# Antibody Fv variants against a human cubilin CUB domain

Target, cubilin CUB domain: CGGTLYGDRGSFTSPGYPGTYPNNTYCEWVLVAPAGRLVTINFYFISIDDPGDCVQNYLTLYDGPNASSPSSGPYCGGDTSIAPFVASSNQVFIKFHADYARRPSAFRLTWDS

Starting design: VH: QVQLQESGPGLVKPSETLSLTCTVSGFTESNYSDHWVRQAPGKGLEWLGVIYENRTTYYNTPFTSRLTISVDTSKNQFSLKLSSVTAADTAVYYCARISRGSKQHWGQGTLVTVSS VL: EIVLTQSPDFQSVTPKEKVTITCRASQSVFFVLHWYQQKPDQSPKLLIKHMDELESGIPSRFSGSGSGTDFTLTINSLEAEDAATYYCQQRLQLPPTFGQGTKLEIK

Structure prediction before any mutation:
């Protein structure tokens, strides 16, 4: 799972979609839009089972190409209340950390520029 | 203590614009979204739309041409405008704020009647 | 959009009985399903979020369960104050949608 995704728009899902992501899943993505564009990430849906504090299972977004960039998150649970993430550049780094899901869980993110 | 309060005219004429404001007090958290929901008399709940902290909006499909949701952060308010109303838009209108962990705060609702 | 169908539409119930209300989704909503109670002339009140997480201040006689497309709200020992209309709601994806409601009345 993970890798670099190119283009002015796109989407990606959790591993095992439409099923639950495997135990001990750790993925990293870098989104790269055309130079001069700003990336917006939408939570098309998120259903990340966690006991409540987003420590066991979560997504984190970074405004830039790597984990040294300013972060947003962690995100877990489910709900459409999560604002779209608006990056300050054409690159966003995304980490997904999942130890164990008790309930059926998956996500889909979309992005545009 | 968090409170949401709807305000606006209770009577609107057909073809005019329904305009409501939700005033939020006692809220100190980040990462929230502001929603409008309505309920016609004797009917179920209908979600209308959302505005996020970053001002991005999403409107339910039947309302995309008529609905505008906006924010005035200086007054701790968010608003709904629904244009070209008919009798079918008569309902109790609720505002709600939903924050991290799916915490929810609802207003008491305000009845808006569309009548000539 | 995801359609939620509740059953029954209406139920007349006796105090102290166990009551179940079901909600079926037209496609999987995983665990992102909420239950609300609404009494006449009041706003909806969140009872259970994310399928089975009891909201703070809600009596323990309320519980939720389910899997993906089929969900149940249970009132283990009905109290008179539980007479209300109950709605399920999915918030997995936009637009969030409600079930049509289940009205409970006391016999």
């Amino acid at each position: 799972c993970g890798g670099t995704l190119y283009g002015d728009r796109g989407s990606f899902t959790s591993p095992g979609y439409p099923g639950t992501y495997p135990n001990n899943t750790y993925c990293e993505w870098v989104l790269v839009a055309p130079a001069g564009r700003l990336v917006t990430i939408n939570f098309y849906f998120i259903s990340i089972d966690d006991p409540g504090d987003c420590v066991q299972n979560y997504l984190t977004l970074y405004d830039g190409p790597n984990a040294s960039s300013p972060s947003s998150g962690p995100y877990c649970g489910g709900d459409t209340s999560i604002a779209p993430f608006v990056a300050s550049s054409n690159q966003v780094f995304i980490k997904f950390h999942a130890d164990y899901a008790r309930r059926p869980s998956a996500f889909r993110l979309t992005w545009d520029s | 203590q968090v409170q949401l309060q709807e305000s606006g005219p209770g009577l609107v004429k057909p073809s005019e614009t329904l305009s409501l404001t939700c005033t939020v007090s006692g809220f100190t958290e980040s990462n929230y979204s502001d929603h409008w929901v309505r309920q016609a008399p004797g009917k179920g709940l209908e979600w209308l739309g959302v505005i996020y902290e970053n001002r991005t909006t999403y409107y339910n499909t039947p309302f995309t041409s008529r609905l505008t949701i906006s924010v005035d952060t200086s007054k701790n308010q968010f608003s709904l405008k629904l244009s070209s109303v008919t009798a079918a838009d008569t309902a109790v209108y609720y505002c709600a704020r939903i924050s991290r962990g799916s915490k929810q705060h609802w207003g008491q609702g305000t009845l808006v009647t569309v009548s000539s | 959009e995801i359609v939620l169908t509740q059953s029954p539409d209406f139920q007349s119930v006796t105090p102290k009985e166990k009551v179940t209300i079901t909600c079926r989704a037209s496609q999987s909503v995983f665990f992102v399903l909420h239950w609300y109670q609404q009494k006449p002339d009041q706003s909806p009140k969140l009872l259970i979020k994310h399928m089975d997480e009891l909201e703070s201040g809600i009596p323990s006689r309320f519980s939720g369960s389910g899997s993906g497309t089929d969900f149940t709200l249970t009132i283990n020992s009905l109290e008179a104050e539980d007479a209300a209309t109950y709605y399920c709601q999915q918030r997995l994806q936009l637009p969030p949608t409600f079930g049509q409601g289940t009205k409970l009345e006391i016999k």

The light chain covers target F45–D49, G77–T80 and R103–A106, while the heavy chain lies mainly along target G78–P84. Numbering is sequential within each chain. Binder residues are marked heavy or light, and all others belong to the target.

Every structure and outcome is a computed prediction, untested by experiment. Each trial is compared with the reference, the best design up to that point.

## Trial 1: heavy S99Q, light F30R

Heavy S99 grazes S81, and light F30 rests against F45, S47 and P104–A106. The variant is predicted to bind more weakly, so the start remains the reference.

Light R30 hydrogen-bonds to the P18 backbone but keeps only S47 of its former partners. Heavy Q99 still just grazes S81, making the lost aromatic packing the likelier cause.

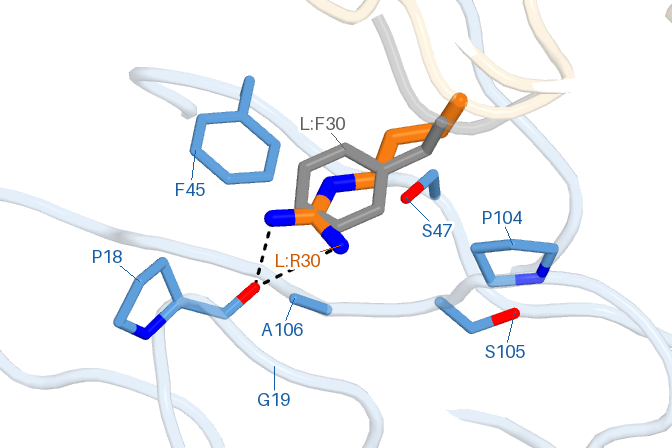
Light F30R near target P18, F45, S47 and P104–A106, with the old side chain gray, the new one orange and target residues blue. In every panel, a dashed line is a polar contact in that particular model; a bond that most other predictions lack is treated as absent in the text.

## Trial 2: light R91A

Light R91, in CDR-L3, forms a salt bridge with D79 and bonds to T80 through both backbone and side chain. The change is computed to be favorable and enters the reference.

Light A91 keeps the backbone bond and lies against D79. Arginine may cost more in crowding or desolvation than its polar contacts repay.

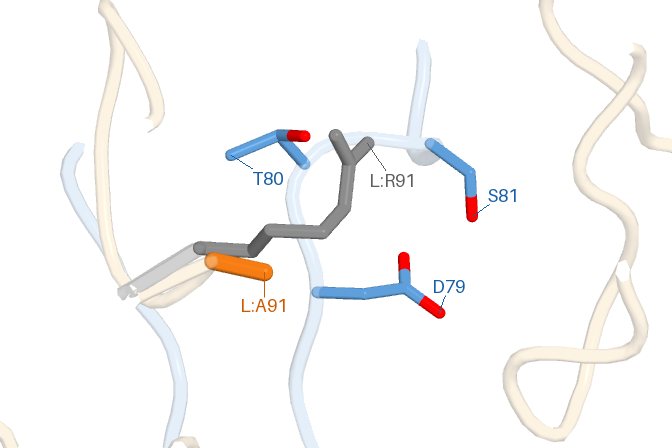
Light R91A beside target D79, T80 and S81.

## Trial 3: heavy S102Y, light F30W, light V32K

Heavy S102 hydrogen-bonds to G78 and D79, light F30 covers the F45 patch, and light V32 touches S47 and G78. The combination is far inferior by the score and is dropped.

Heavy Y102 trades hydrogen bonds for packing against D79, and light W30 loses S47. Light K32 gains a D79 salt bridge and bonds to the G77 and G78 backbones, but light F31 loses S47–D49. The added bulk may disturb neighboring contacts.

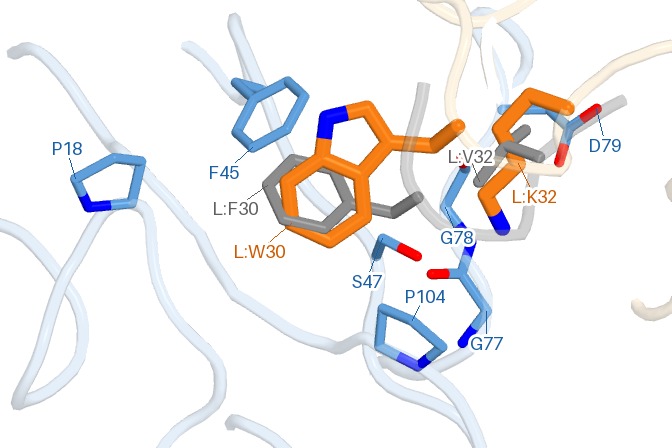
Light F30W and V32K with target F45, S47 and G77–D79.

## Trial 4: heavy N54F, light H50Q, light D52Q

Heavy N54 bonds to the P84 backbone, light H50 bonds to G78 and R103, and light D52 pairs with the charge of R103. The result is a far poorer predicted binder, and the reference stands.

Light Q50 preserves its bonds, but heavy F54 only brushes P84 and V86. Light Q52 still touches R103, yet the salt bridges from this position and light E53 both disappear. These polar losses plausibly share the blame.

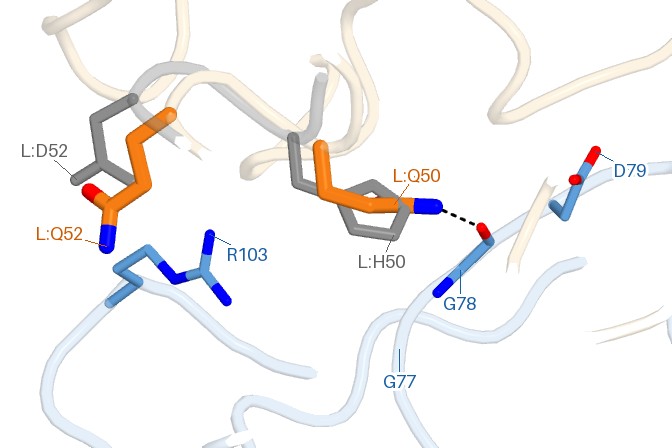
Light H50Q and D52Q with target G77–D79 and R103.

## Trial 5: light M51A

Light M51, in CDR-L2, lies against R103. Alanine is probably inferior by the score, so methionine stays.

Light A51 makes no lasting target contact, suggesting that a longer side chain is useful for reaching R103.

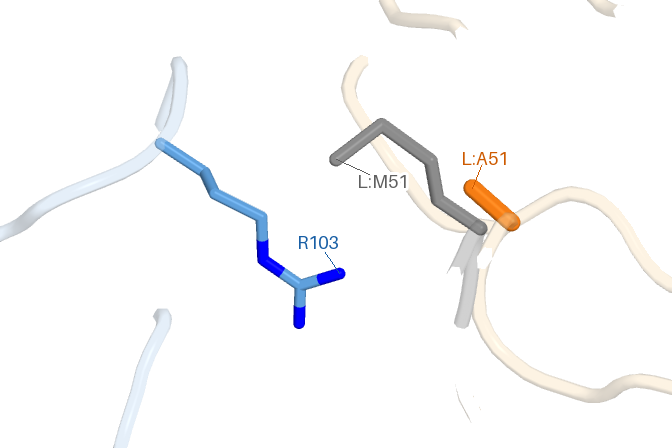
Light M51A beside target R103.

## Trial 6: heavy Y52M, heavy S99T, light Q93W

Heavy Y52 bonds to the T80 backbone and spans S81–P84, whereas heavy S99 and light Q93 make only glancing contacts. The set is computed to be unfavorable and is discarded.

Heavy M52 retains only S81 and A83, and heavy T99 remains marginal. Light W93 settles against Y44 and F45, apparently too little to offset the heavy chain's losses.

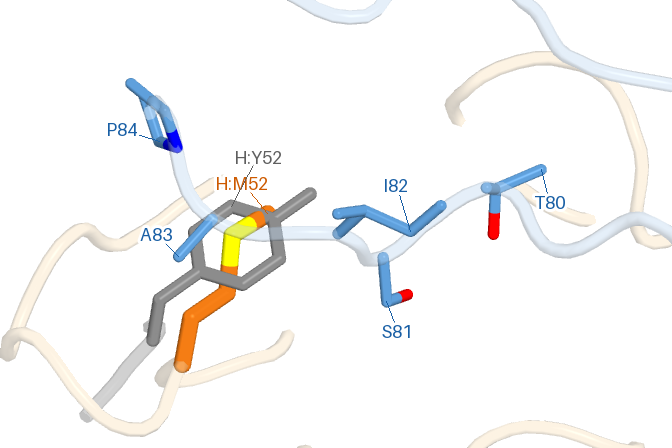
Heavy Y52M along target T80–P84.

## Trial 7: heavy S102D, light D52E, light Q93I

Heavy S102 bonds to G78 and D79, light D52 pairs with R103, and light Q93 skims Y44, F45 and T80. This variant is predicted to bind far more weakly, leaving the reference unchanged.

The binder shifts on the target. Heavy D102 exchanges D79 for G77 and S81, light E52 touches R103 without a salt bridge, and light I93 stays peripheral. Repulsion between heavy D102 and target D79 may contribute.

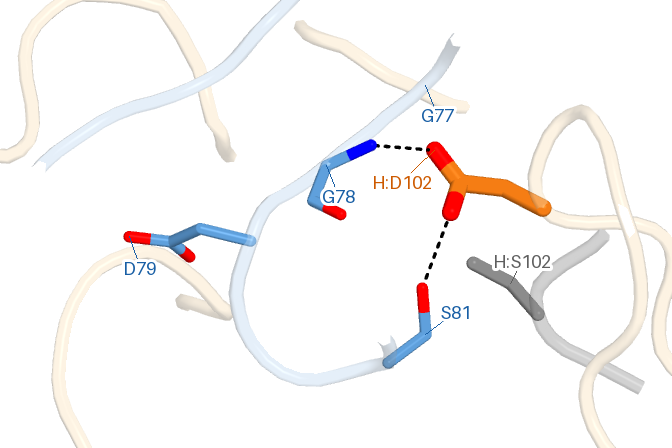
Heavy S102D near target G77–D79 and S81.

## Trial 8: heavy N31K, heavy S102R, light Q93I

Heavy N31 has no stable target contact, heavy S102 bonds to G78 and D79, and light Q93 sits at the edge of the site. The variant is slightly superior by the score and becomes the reference.

Heavy K31 remains unengaged, heavy R102 gives up serine's bonds and merely brushes G52, and light I93 stays marginal. Light H50 gains G77, but the contacts do not readily explain the improvement.

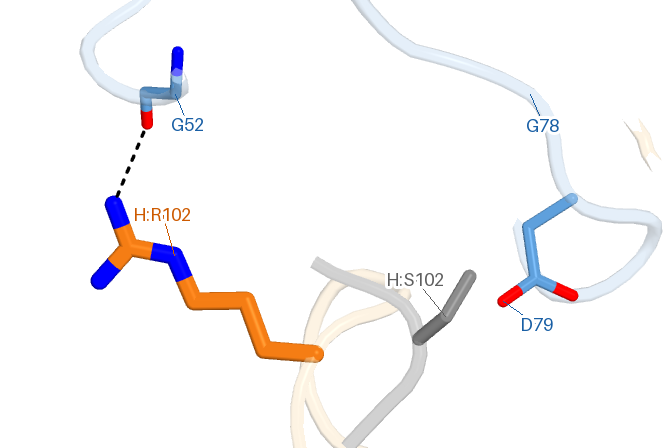
Heavy S102R with target G52, G78 and D79.

## Trial 9: heavy N54Y, light F30M

Heavy N54 bonds to the P84 backbone, and light F30 covers F45, S47 and P104–A106. The pair gives a far poorer predicted binder and is not kept.

Heavy Y54 replaces the bond with packing against A83 and V86, while light M30 keeps the same partners. The missing bond is a plausible cause, as in trial 4, though flexible methionine may also fit less well than a ring.

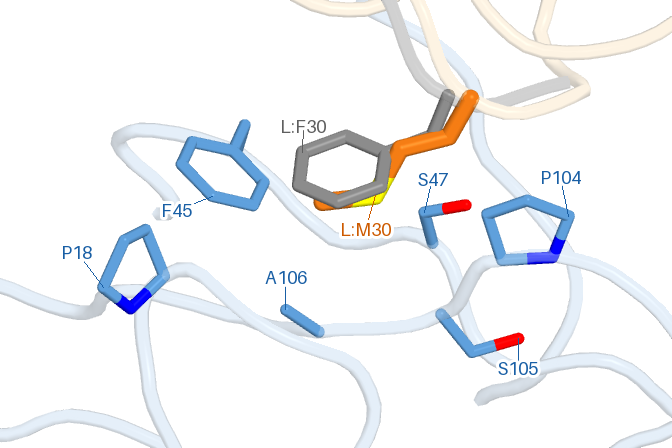
Light F30M against target F45, S47 and P104–A106.

## Trial 10: light F30L, F31D and A91S

Light F30 occupies the F45 patch, light F31 touches S47–D49, G77 and R103, and light A91 shares a backbone bond with T80. Together the changes are computed to be strongly unfavorable, and the reference holds.

Light S91 keeps the bond, but light L30 reaches only P104 and S105, and light D31 has just a salt bridge to R103. That charge pair seems a poor substitute for broad aromatic packing.

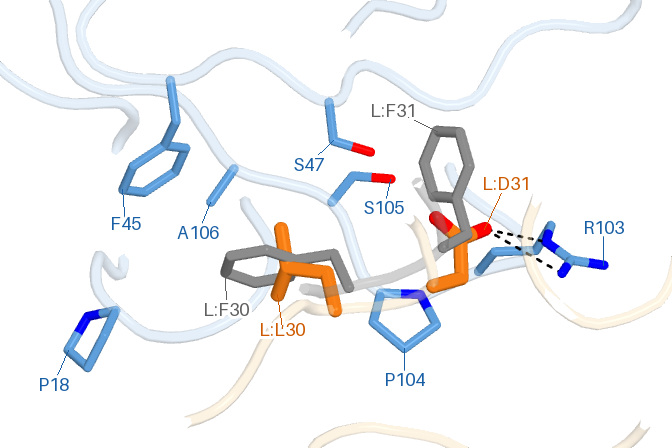
Light F30L and F31D with target F45, S47 and R103–A106.

## Trial 11: heavy T56I, light F30L

Heavy T56 touches P84, and light F30 spans F45, S47 and P104–A106. The variant is predicted to bind slightly more weakly and is set aside.

Heavy I56 retains P84, whereas light L30 loses S105 and A106. Leucine may be too small to cover the patch.

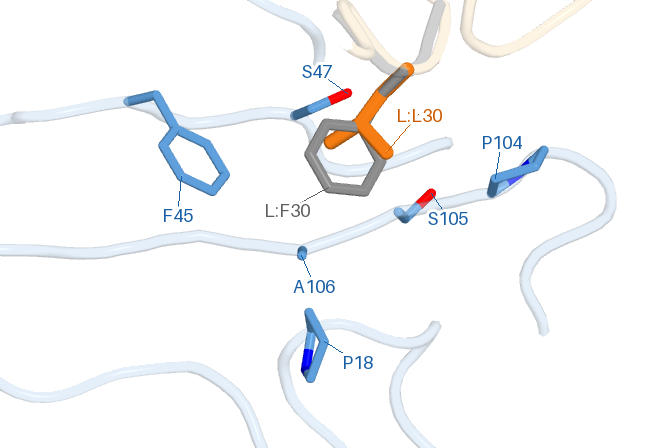
Light F30L near target F45, S47 and P104–A106.

## Trial 12: heavy T56I, light F30L, light A91G

The same changes at the P84 and F45 contacts now come with glycine at light A91, whose backbone bonds to T80. The trio is inferior to the reference by the score and is dropped.

Heavy I56 keeps P84, light L30 loses F45 and A106, and light G91 loses the T80 bond. The drop exceeds that of trial 11, suggesting that glycine loosens CDR-L3.

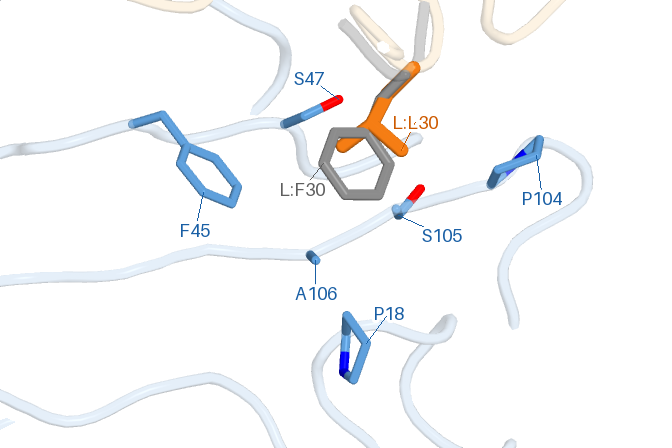
Light F30L with target P18, F45, S47 and P104–A106.

## Trial 13: heavy Y52F, light L92W

Heavy Y52 bonds to the T80 backbone and lines S81–P84, while light L92 touches F45. Predicted binding is far weaker, so neither change is retained.

Heavy F52 packs more widely but lacks the hydroxyl for that bond. Light W92 spreads across F45–S47 as light F30 loses F45 and light V32 loses S47. Either the missing bond or crowding by tryptophan could be responsible.

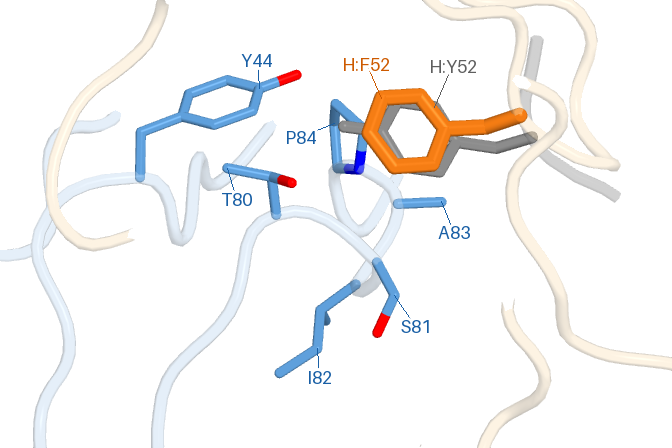
Heavy Y52F with target Y44 and T80–P84.

## Trial 14: heavy T56I and Y58R

In CDR-H2, heavy T56 touches P84 and heavy Y58 has no persistent target contact. The pair makes a slightly better predicted binder and becomes the reference.

Heavy I56 keeps P84, heavy R58 hydrogen-bonds to N42, and light I93 now rests against F45. The new bond may help, although neither change is tested alone.

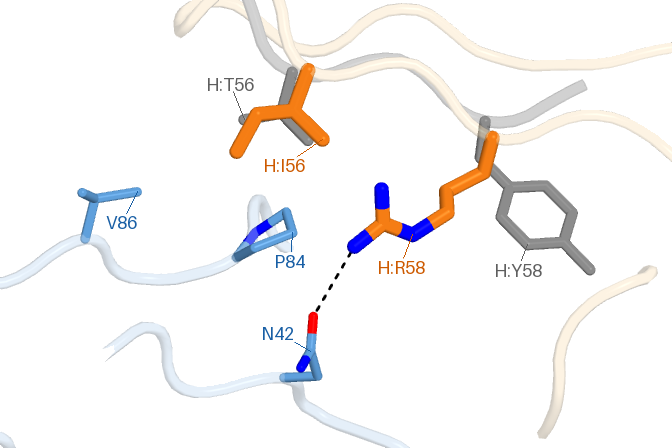
Heavy T56I and Y58R with target N42, P84 and V86.

## Trial 15: heavy R100W, light F30W

Heavy R100 skims G73 and P74, and light F30 covers the F45 patch. The variant is about level by the score, and the reference stays.

Heavy W100 meets Y75, and light W30 retains all of phenylalanine's partners. A larger ring appears tolerable here, with no evident benefit.

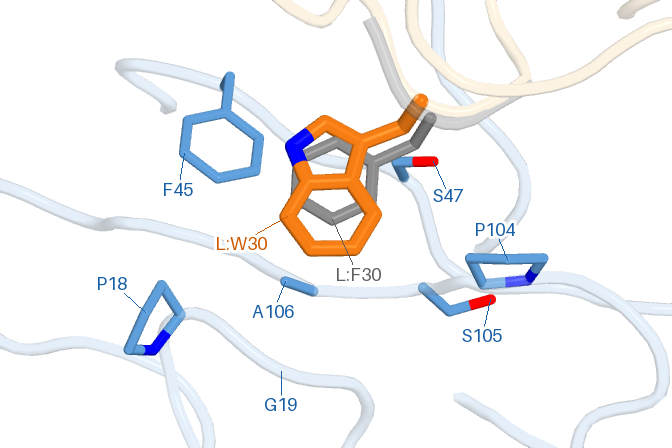
Light F30W against target F45, S47 and P104–A106.

## Final design

The overall best comes from trial 14: VH: QVQLQESGPGLVKPSETLSLTCTVSGFTESKYSDHWVRQAPGKGLEWLGVIYENRITRYNTPFTSRLTISVDTSKNQFSLKLSSVTAADTAVYYCARISRGRKQHWGQGTLVTVSS VL: EIVLTQSPDFQSVTPKEKVTITCRASQSVFFVLHWYQQKPDQSPKLLIKHMDELESGIPSRFSGSGSGTDFTLTINSLEAEDAATYYCQQALILPPTFGQGTKLEIK

It carries heavy N31K, T56I, Y58R and S102R with light R91A and Q93I. Its interface is modelled with confidence, with heavy R102 now bonding to the C76 backbone, and it is predicted to bind far more tightly than the start.

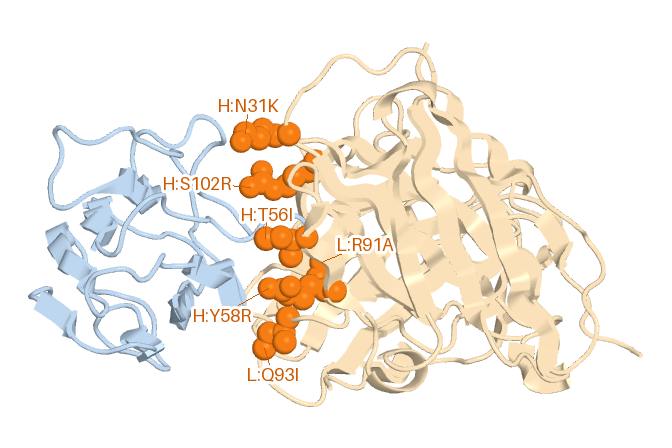
The final complex, with the target pale blue, the binder pale orange and side chains that differ from the start as orange spheres.

## What this target wants

The predictions favor aromatic rings at light 30 and 31, covering F45, S47–D49 and R103–A106. Around R103 they favor acidic light D52 and E53, probably helped by light M51. Along T80–P84, they favor side chains that bond to the target backbone, namely heavy Y52 and N54.

The clearest single preference is alanine over arginine at light 91, which preserves the T80 backbone bond. Smaller gains accompany heavy I56 with R58, and heavy K31 and R102 with light I93.

The predictions disfavor variants with nonaromatic residues at light 30 or 31, glycine at light 91, bulky residues at light 32 or 92, or aspartate or tyrosine at heavy 102, although these all come from combined changes. A new salt bridge does not rescue the variants that give up existing aromatic packing.